# Reading an antibody interface against a YlxR domain-containing protein

The starting design is an antibody Fv that sits against a YlxR domain-containing protein from Pseudodesulfovibrio, using loops from both its heavy and light chains. All structures and outcomes here are predictions from a structural model, plausible but untested by experiment.

Target sequence: MGGKGHQPERMCVVCRERFPKGELMRYVLPEETDGPDASPVPDPAMNRPGRGYYVCGQARCGERFPKMIVGLMKKRAR

Starting design: VH: QVQLVQSGAEVKKPGASVKVSCKASGYTFTDAYMNWVRQAPGQGLEWMGEINLPFGLTYYDEKFQGRVTMTRDTSISTAYMELSRLRSDDTAVYYCARPYNTPLVKEYYWGQGTTVTVSS VL: DIQMTQSPSFLSASVGDRVTITCRASQSVNIWLAWYQQKPEKAPKRLIYKASSLESGVPSRFSGSGSGTEFTLTISSLQPEDFATYYCQQDMGDPSTFGQGTKLEIK

Numbering is sequential along each chain and follows no antibody scheme. Heavy CDR1 and CDR3 meet the target from Cys15 to Arg18, while heavy CDR2 reaches across to the helical surface carrying Arg64 and Met68. The light chain covers target Phe19 and the stretch from Gly57 to Arg60. Each variant is compared with the incumbent, the best design so far.

## Light CDR3 and the heavy-chain loops

The first variant has methionine in place of light Asp94, which forms salt bridges with target Arg60 and Arg64 and lies near the like-charged Glu63. It is less likely to bind, by the model. No reliable pose emerges, but a long nonpolar side chain probably suits this charged patch poorly.

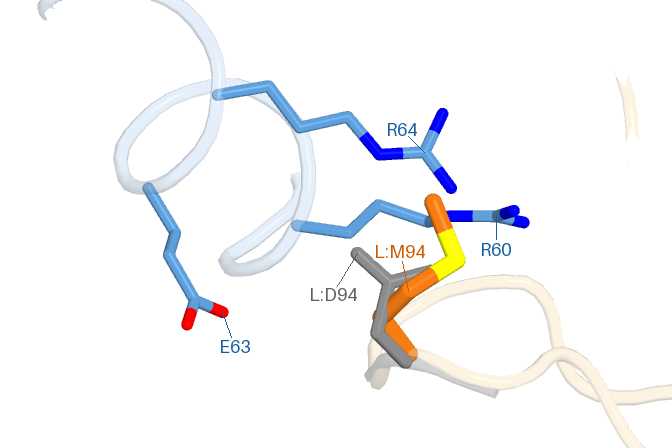
Methionine in place of light Asp94, overlaid on the incumbent's pose, with the old side chain gray, the new one orange and target Arg60, Glu63 and Arg64 blue. Each close-up shows one of several predicted models, with close polar atoms joined by dashes; the description keeps to bonds found in a majority of the models.

Next comes leucine in place of heavy Pro99, a CDR3 residue resting against target Glu17. The modelled interface deteriorates, and the variant cannot be placed with confidence. Proline's rigid ring may help shape the loop in a way leucine cannot.

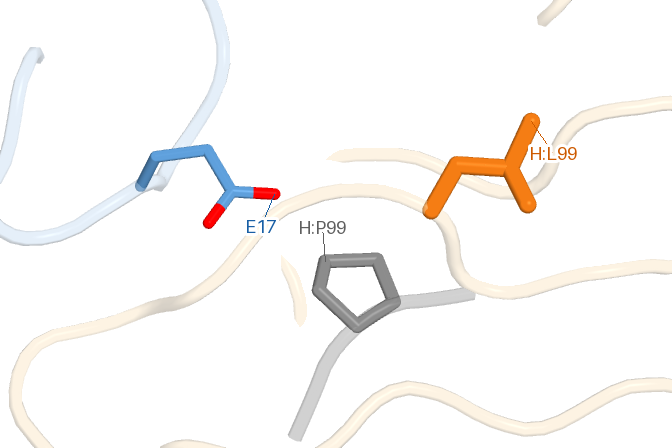
Leucine in place of heavy Pro99, overlaid on the incumbent's pose beside target Glu17.

Valine in place of heavy Leu57 changes a CDR2 side chain that lies against target Met68. By the model, binding becomes less likely. The geometry is uncertain, though valine is a carbon shorter and may fail to reach the methionine.

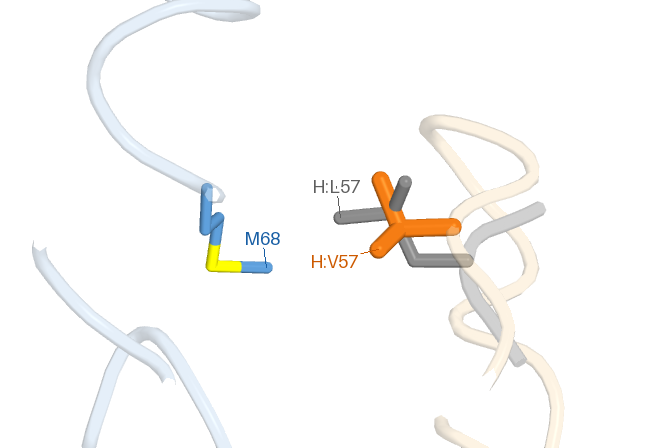
Valine in place of heavy Leu57, with target Met68.

In heavy CDR1, isoleucine goes in place of Asp31, which only grazes target Met11 and Arg16. The modelled interface deteriorates, leaving no dependable pose. Such faint original contacts do not explain the loss.

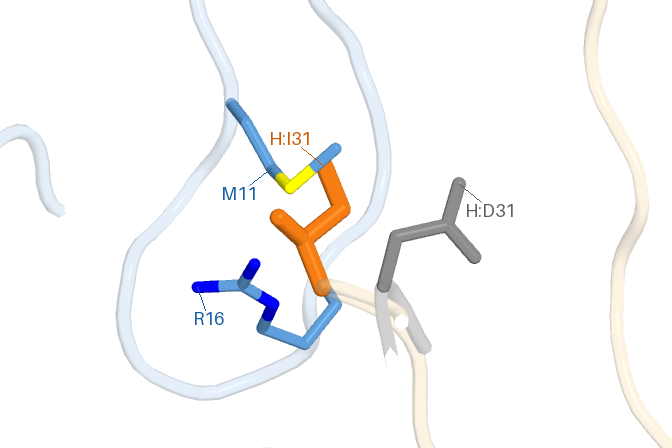
Isoleucine in place of heavy Asp31, overlaid on the incumbent's pose near target Met11 and Arg16.

Another variant puts tryptophan in place of light Asp94, the salt-bridge partner of target Arg60 and Arg64. This one is far less likely to bind, by the model, and its placement is unresolved. Since tryptophan fares worse than methionine, bulk probably compounds the cost of losing a polar group.

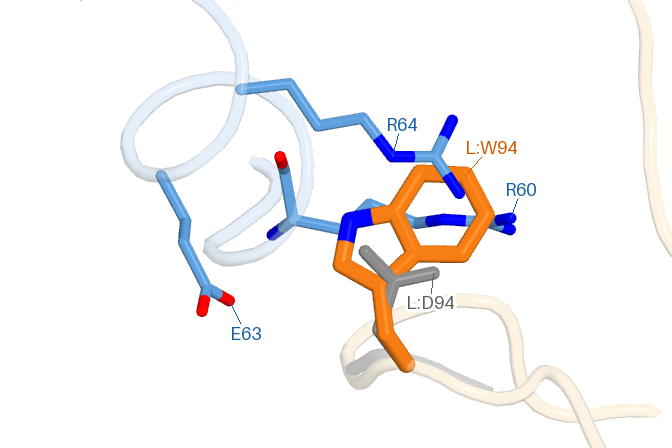
Tryptophan in place of light Asp94, overlaid on the incumbent's pose with target Arg60, Glu63 and Arg64.

Lysine in place of heavy Asn101 alters a CDR3 residue that hydrogen-bonds to target Glu17 and leans on Arg18. The modelled interface deteriorates. There is no trustworthy structure to inspect, but a long, positive side chain may be repelled by target Arg16 and Arg18 despite the glutamate between them.

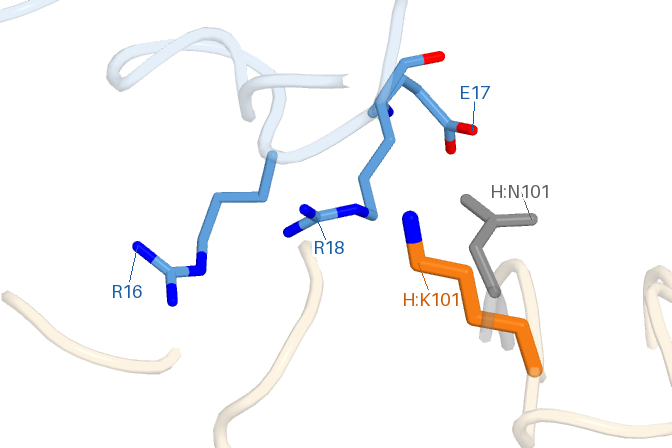
Lysine in place of heavy Asn101, with target Arg16, Glu17 and Arg18.

## Light CDR3 and the start of a target helix

Asparagine goes in place of light Met92, which touches target Gln58 and Ala59 and makes main-chain hydrogen bonds with the backbone of Ala59 and Arg60. The modelled interface improves, and this variant becomes the incumbent. Asn92 keeps those bonds and adds one to the Ala59 backbone, while light Trp32 gains one to the backbone of target Gly57. Backbone NH groups at the start of a helix often lack partners, so a short amide plausibly serves them better than methionine does.

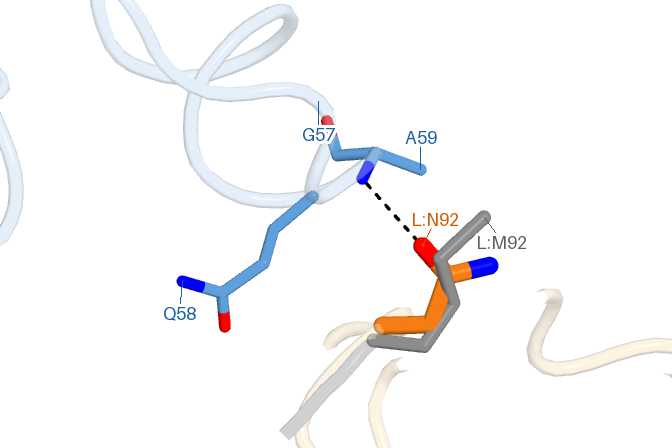
Asparagine in place of light Met92, with target Gly57, Gln58 and Ala59.

Serine in place of light Asp94 again changes the residue paired with target Arg60 and Arg64. The modelled interface holds about level, and the incumbent keeps its aspartate. Serine gives up the salt bridges but hydrogen-bonds to Arg64. Taken with methionine and tryptophan, this suggests that the position needs a small polar side chain more than a negative charge.

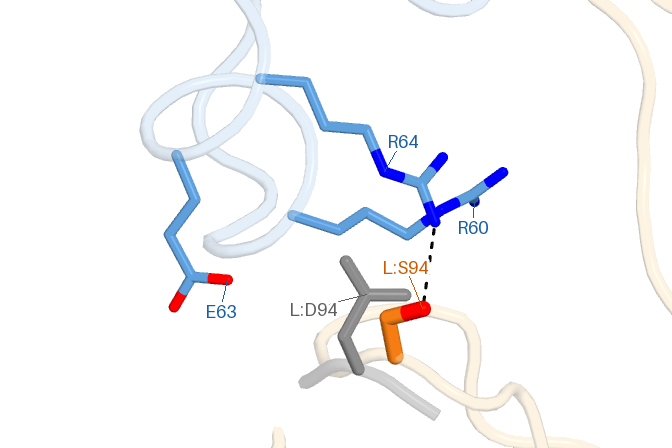
Serine in place of light Asp94, with target Arg60, Glu63 and Arg64.

## The heavy chain around target Arg16

In heavy CDR2, glutamate goes in place of Pro54, which sits against target Arg16. The variant is more likely to bind, by the model, and the substitution is carried forward. Glu54 forms a salt bridge with Arg16, and heavy Glu50 now also rests against target Arg64. Bringing an acid to this basic surface is the likely benefit.

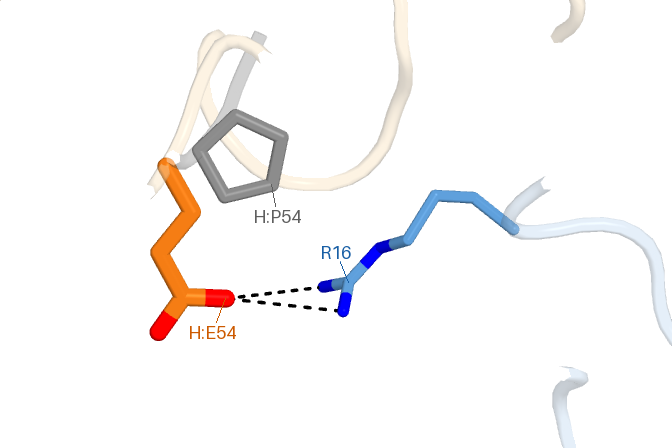
Glutamate in place of heavy Pro54, with target Arg16.

Proline in place of heavy Tyr33 changes a CDR1 residue that, in the incumbent, contacts target Cys15 and Arg16 and hydrogen-bonds to Glu17. The modelled interface improves, giving a new incumbent. Proline keeps the Cys15 and Arg16 contacts without the hydrogen bond. Nearby, the backbone of heavy Asp31 bonds to target Arg16, and heavy Asn101 settles against target Glu17 and bonds to the Arg18 backbone. Heavy Glu54 loses its salt bridge to Arg16, and heavy Glu50 its packing against Arg64. The smaller, stiffer residue may let the neighboring loops fit the target strand well enough to outweigh those losses.

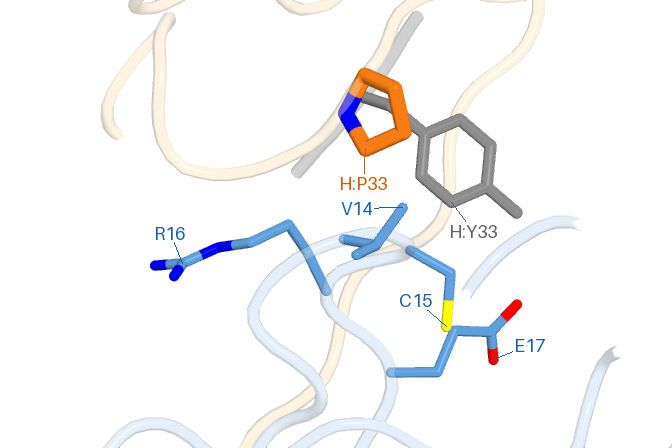
Proline in place of heavy Tyr33, with target Val14, Cys15, Arg16 and Glu17.

## Both chains around target Arg60

Tyrosine goes in place of light Asp91, which now lies against target Arg60 and hydrogen-bonds through its backbone to Gln58. By the model, binding is about as likely as before, so the incumbent stays. Tyr91 rests on Gln58 and makes a backbone hydrogen bond to Arg60, apparently an even trade.

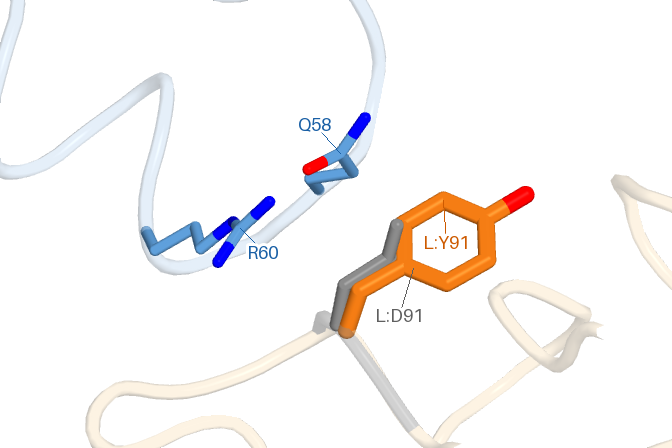
Tyrosine in place of light Asp91, with target Gln58 and Arg60.

Arginine in place of heavy Tyr59 replaces a CDR2 ring that lies against target Arg64. The modelled interface deteriorates. The new side chain touches target Arg60 and Arg64, bringing like charges together, and heavy Glu50 loses its salt bridge to Arg64. Heavy Asn101 also shifts its contacts, and light Asp91 gains a salt bridge to Arg60. Repulsion is the likeliest cause of the net loss.

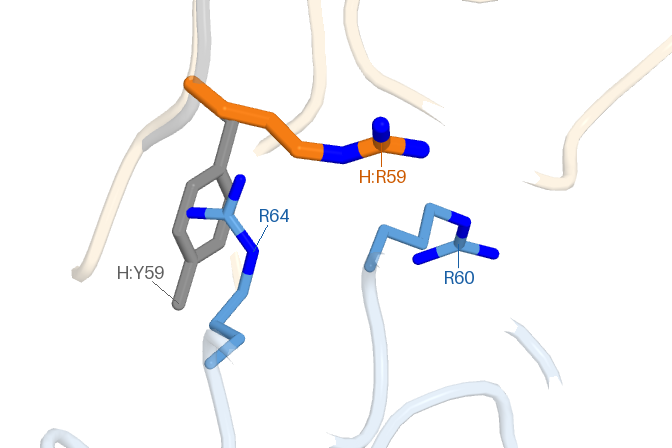
Arginine in place of heavy Tyr59, with target Arg60 and Arg64.

Glutamine in place of light Asp91 revisits the contact with target Gln58 and Arg60. The modelled interface is about as good as before, and the substitution is not kept. Gln91 only brushes those residues, which suggests that little depends on this side chain.

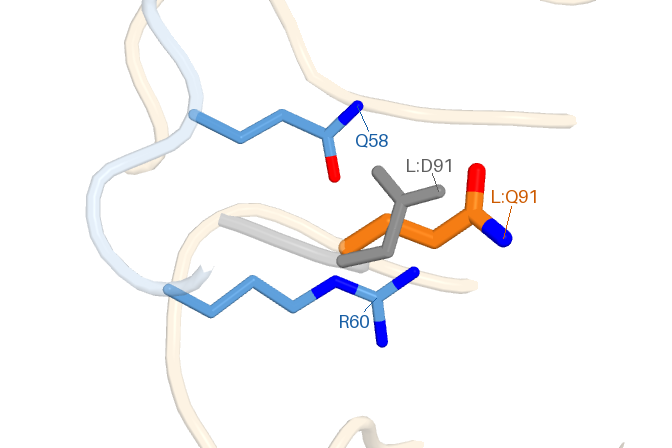
Glutamine in place of light Asp91, with target Gln58 and Arg60.

## Light CDR1 and CDR3

Alanine goes in place of light Gly93, which scarcely reaches target Arg60. The variant is neither more nor less likely to bind, by the model, and glycine stays. The contact remains marginal, so the added methyl seems to have little to do.

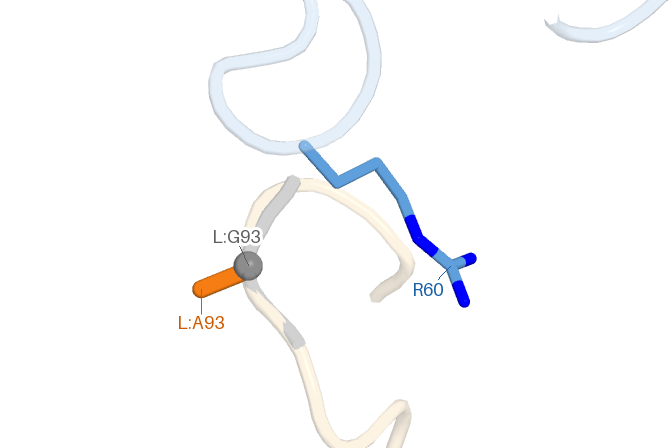
Alanine in place of light Gly93, with target Arg60.

Leucine in place of light Trp32 changes a CDR1 residue that contacts target Phe19, Cys56, Gly57 and Gln58 and hydrogen-bonds to the Gly57 backbone. The modelled interface deteriorates sharply. Leucine retains only the Gln58 contact. Light Lys50 loses its salt bridge to target Glu23, and heavy Asn101 loses its packing on Glu17 and its bond to the Arg18 backbone, although light Asp91 gains a salt bridge to Arg60. The broad indole probably steadies the whole arrangement, and leucine offers neither its surface nor its hydrogen-bond donor.

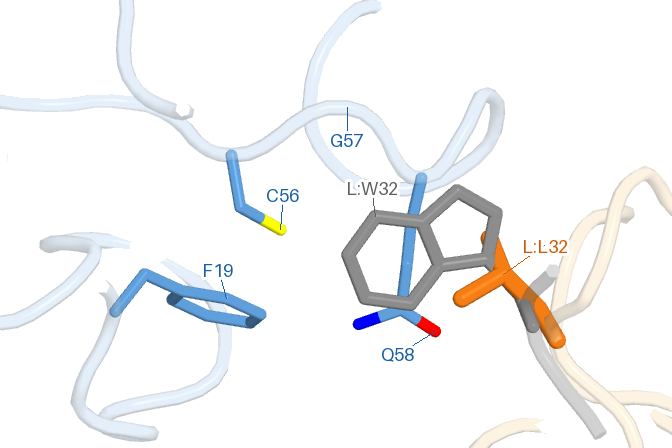
Leucine in place of light Trp32, with target Phe19, Cys56, Gly57 and Gln58.

Serine in place of light Gly93 adds a hydroxyl at a position just within reach of target Arg60. The modelled interface is essentially unchanged, and the incumbent stands. Serine merely skims target Ala59 and Arg60, apparently too lightly to matter.

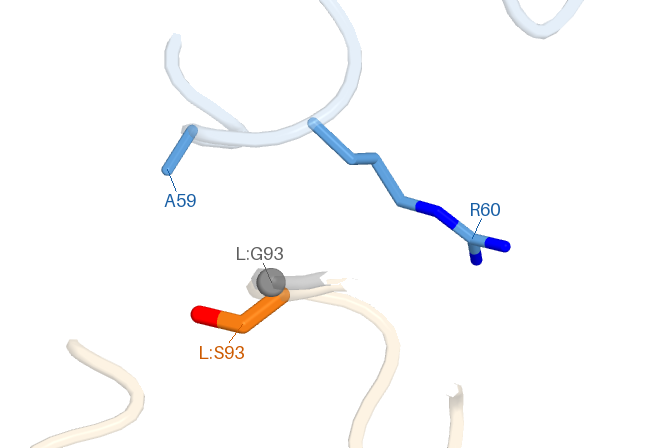
Serine in place of light Gly93, with target Ala59 and Arg60.

## The whole interface

The best design carries asparagine in place of light Met92, glutamate in place of heavy Pro54 and proline in place of heavy Tyr33. By the model, it is far more likely to bind than the starting design, though its interface is predicted with only moderate confidence.

Final design: VH: QVQLVQSGAEVKKPGASVKVSCKASGYTFTDAPMNWVRQAPGQGLEWMGEINLEFGLTYYDEKFQGRVTMTRDTSISTAYMELSRLRSDDTAVYYCARPYNTPLVKEYYWGQGTTVTVSS VL: DIQMTQSPSFLSASVGDRVTITCRASQSVNIWLAWYQQKPEKAPKRLIYKASSLESGVPSRFSGSGSGTEFTLTISSLQPEDFATYYCQQDNGDPSTFGQGTKLEIK

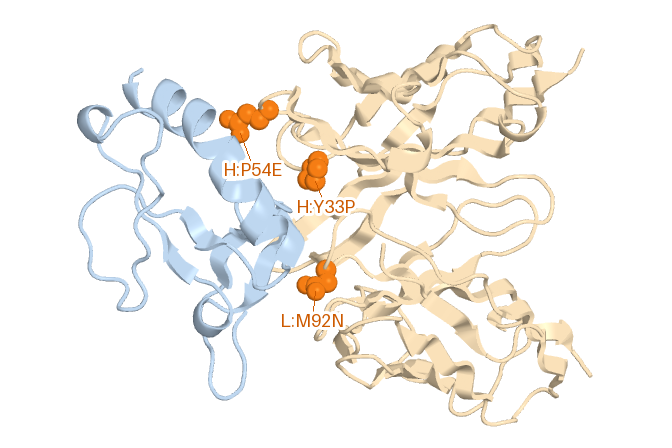
The final complex, with the target pale blue, the binder pale orange and the side chains that differ from the start as orange spheres.

On the light chain, the predictions favor tryptophan at 32, spread over target Phe19 and Cys56 to Gln58, and asparagine at 92, bonding to the target backbone at Ala59. Light 94 does best with a small polar residue, aspartate or serine, facing target Arg60 and Arg64. Light 91 and 93 tolerate the substitutions tried.

On the heavy chain, they favor prolines at 33 and 99 and asparagine at 101 along target Cys15 to Arg18, with aspartate over isoleucine at 31. Leucine at heavy 57 and tyrosine at heavy 59 suit target Met68 and Arg64 respectively. Glutamate is preferred to proline at heavy 54, where its partner in the final model is target Lys75. Heavy Glu50, Phe55 and Lys106 and light Arg46 and Lys50 also make contacts, but no variant tests them.

The predictions argue against positive charge at heavy 59 or 101, bulky nonpolar residues at light 94, and smaller side chains at heavy 57 or, especially, light 32.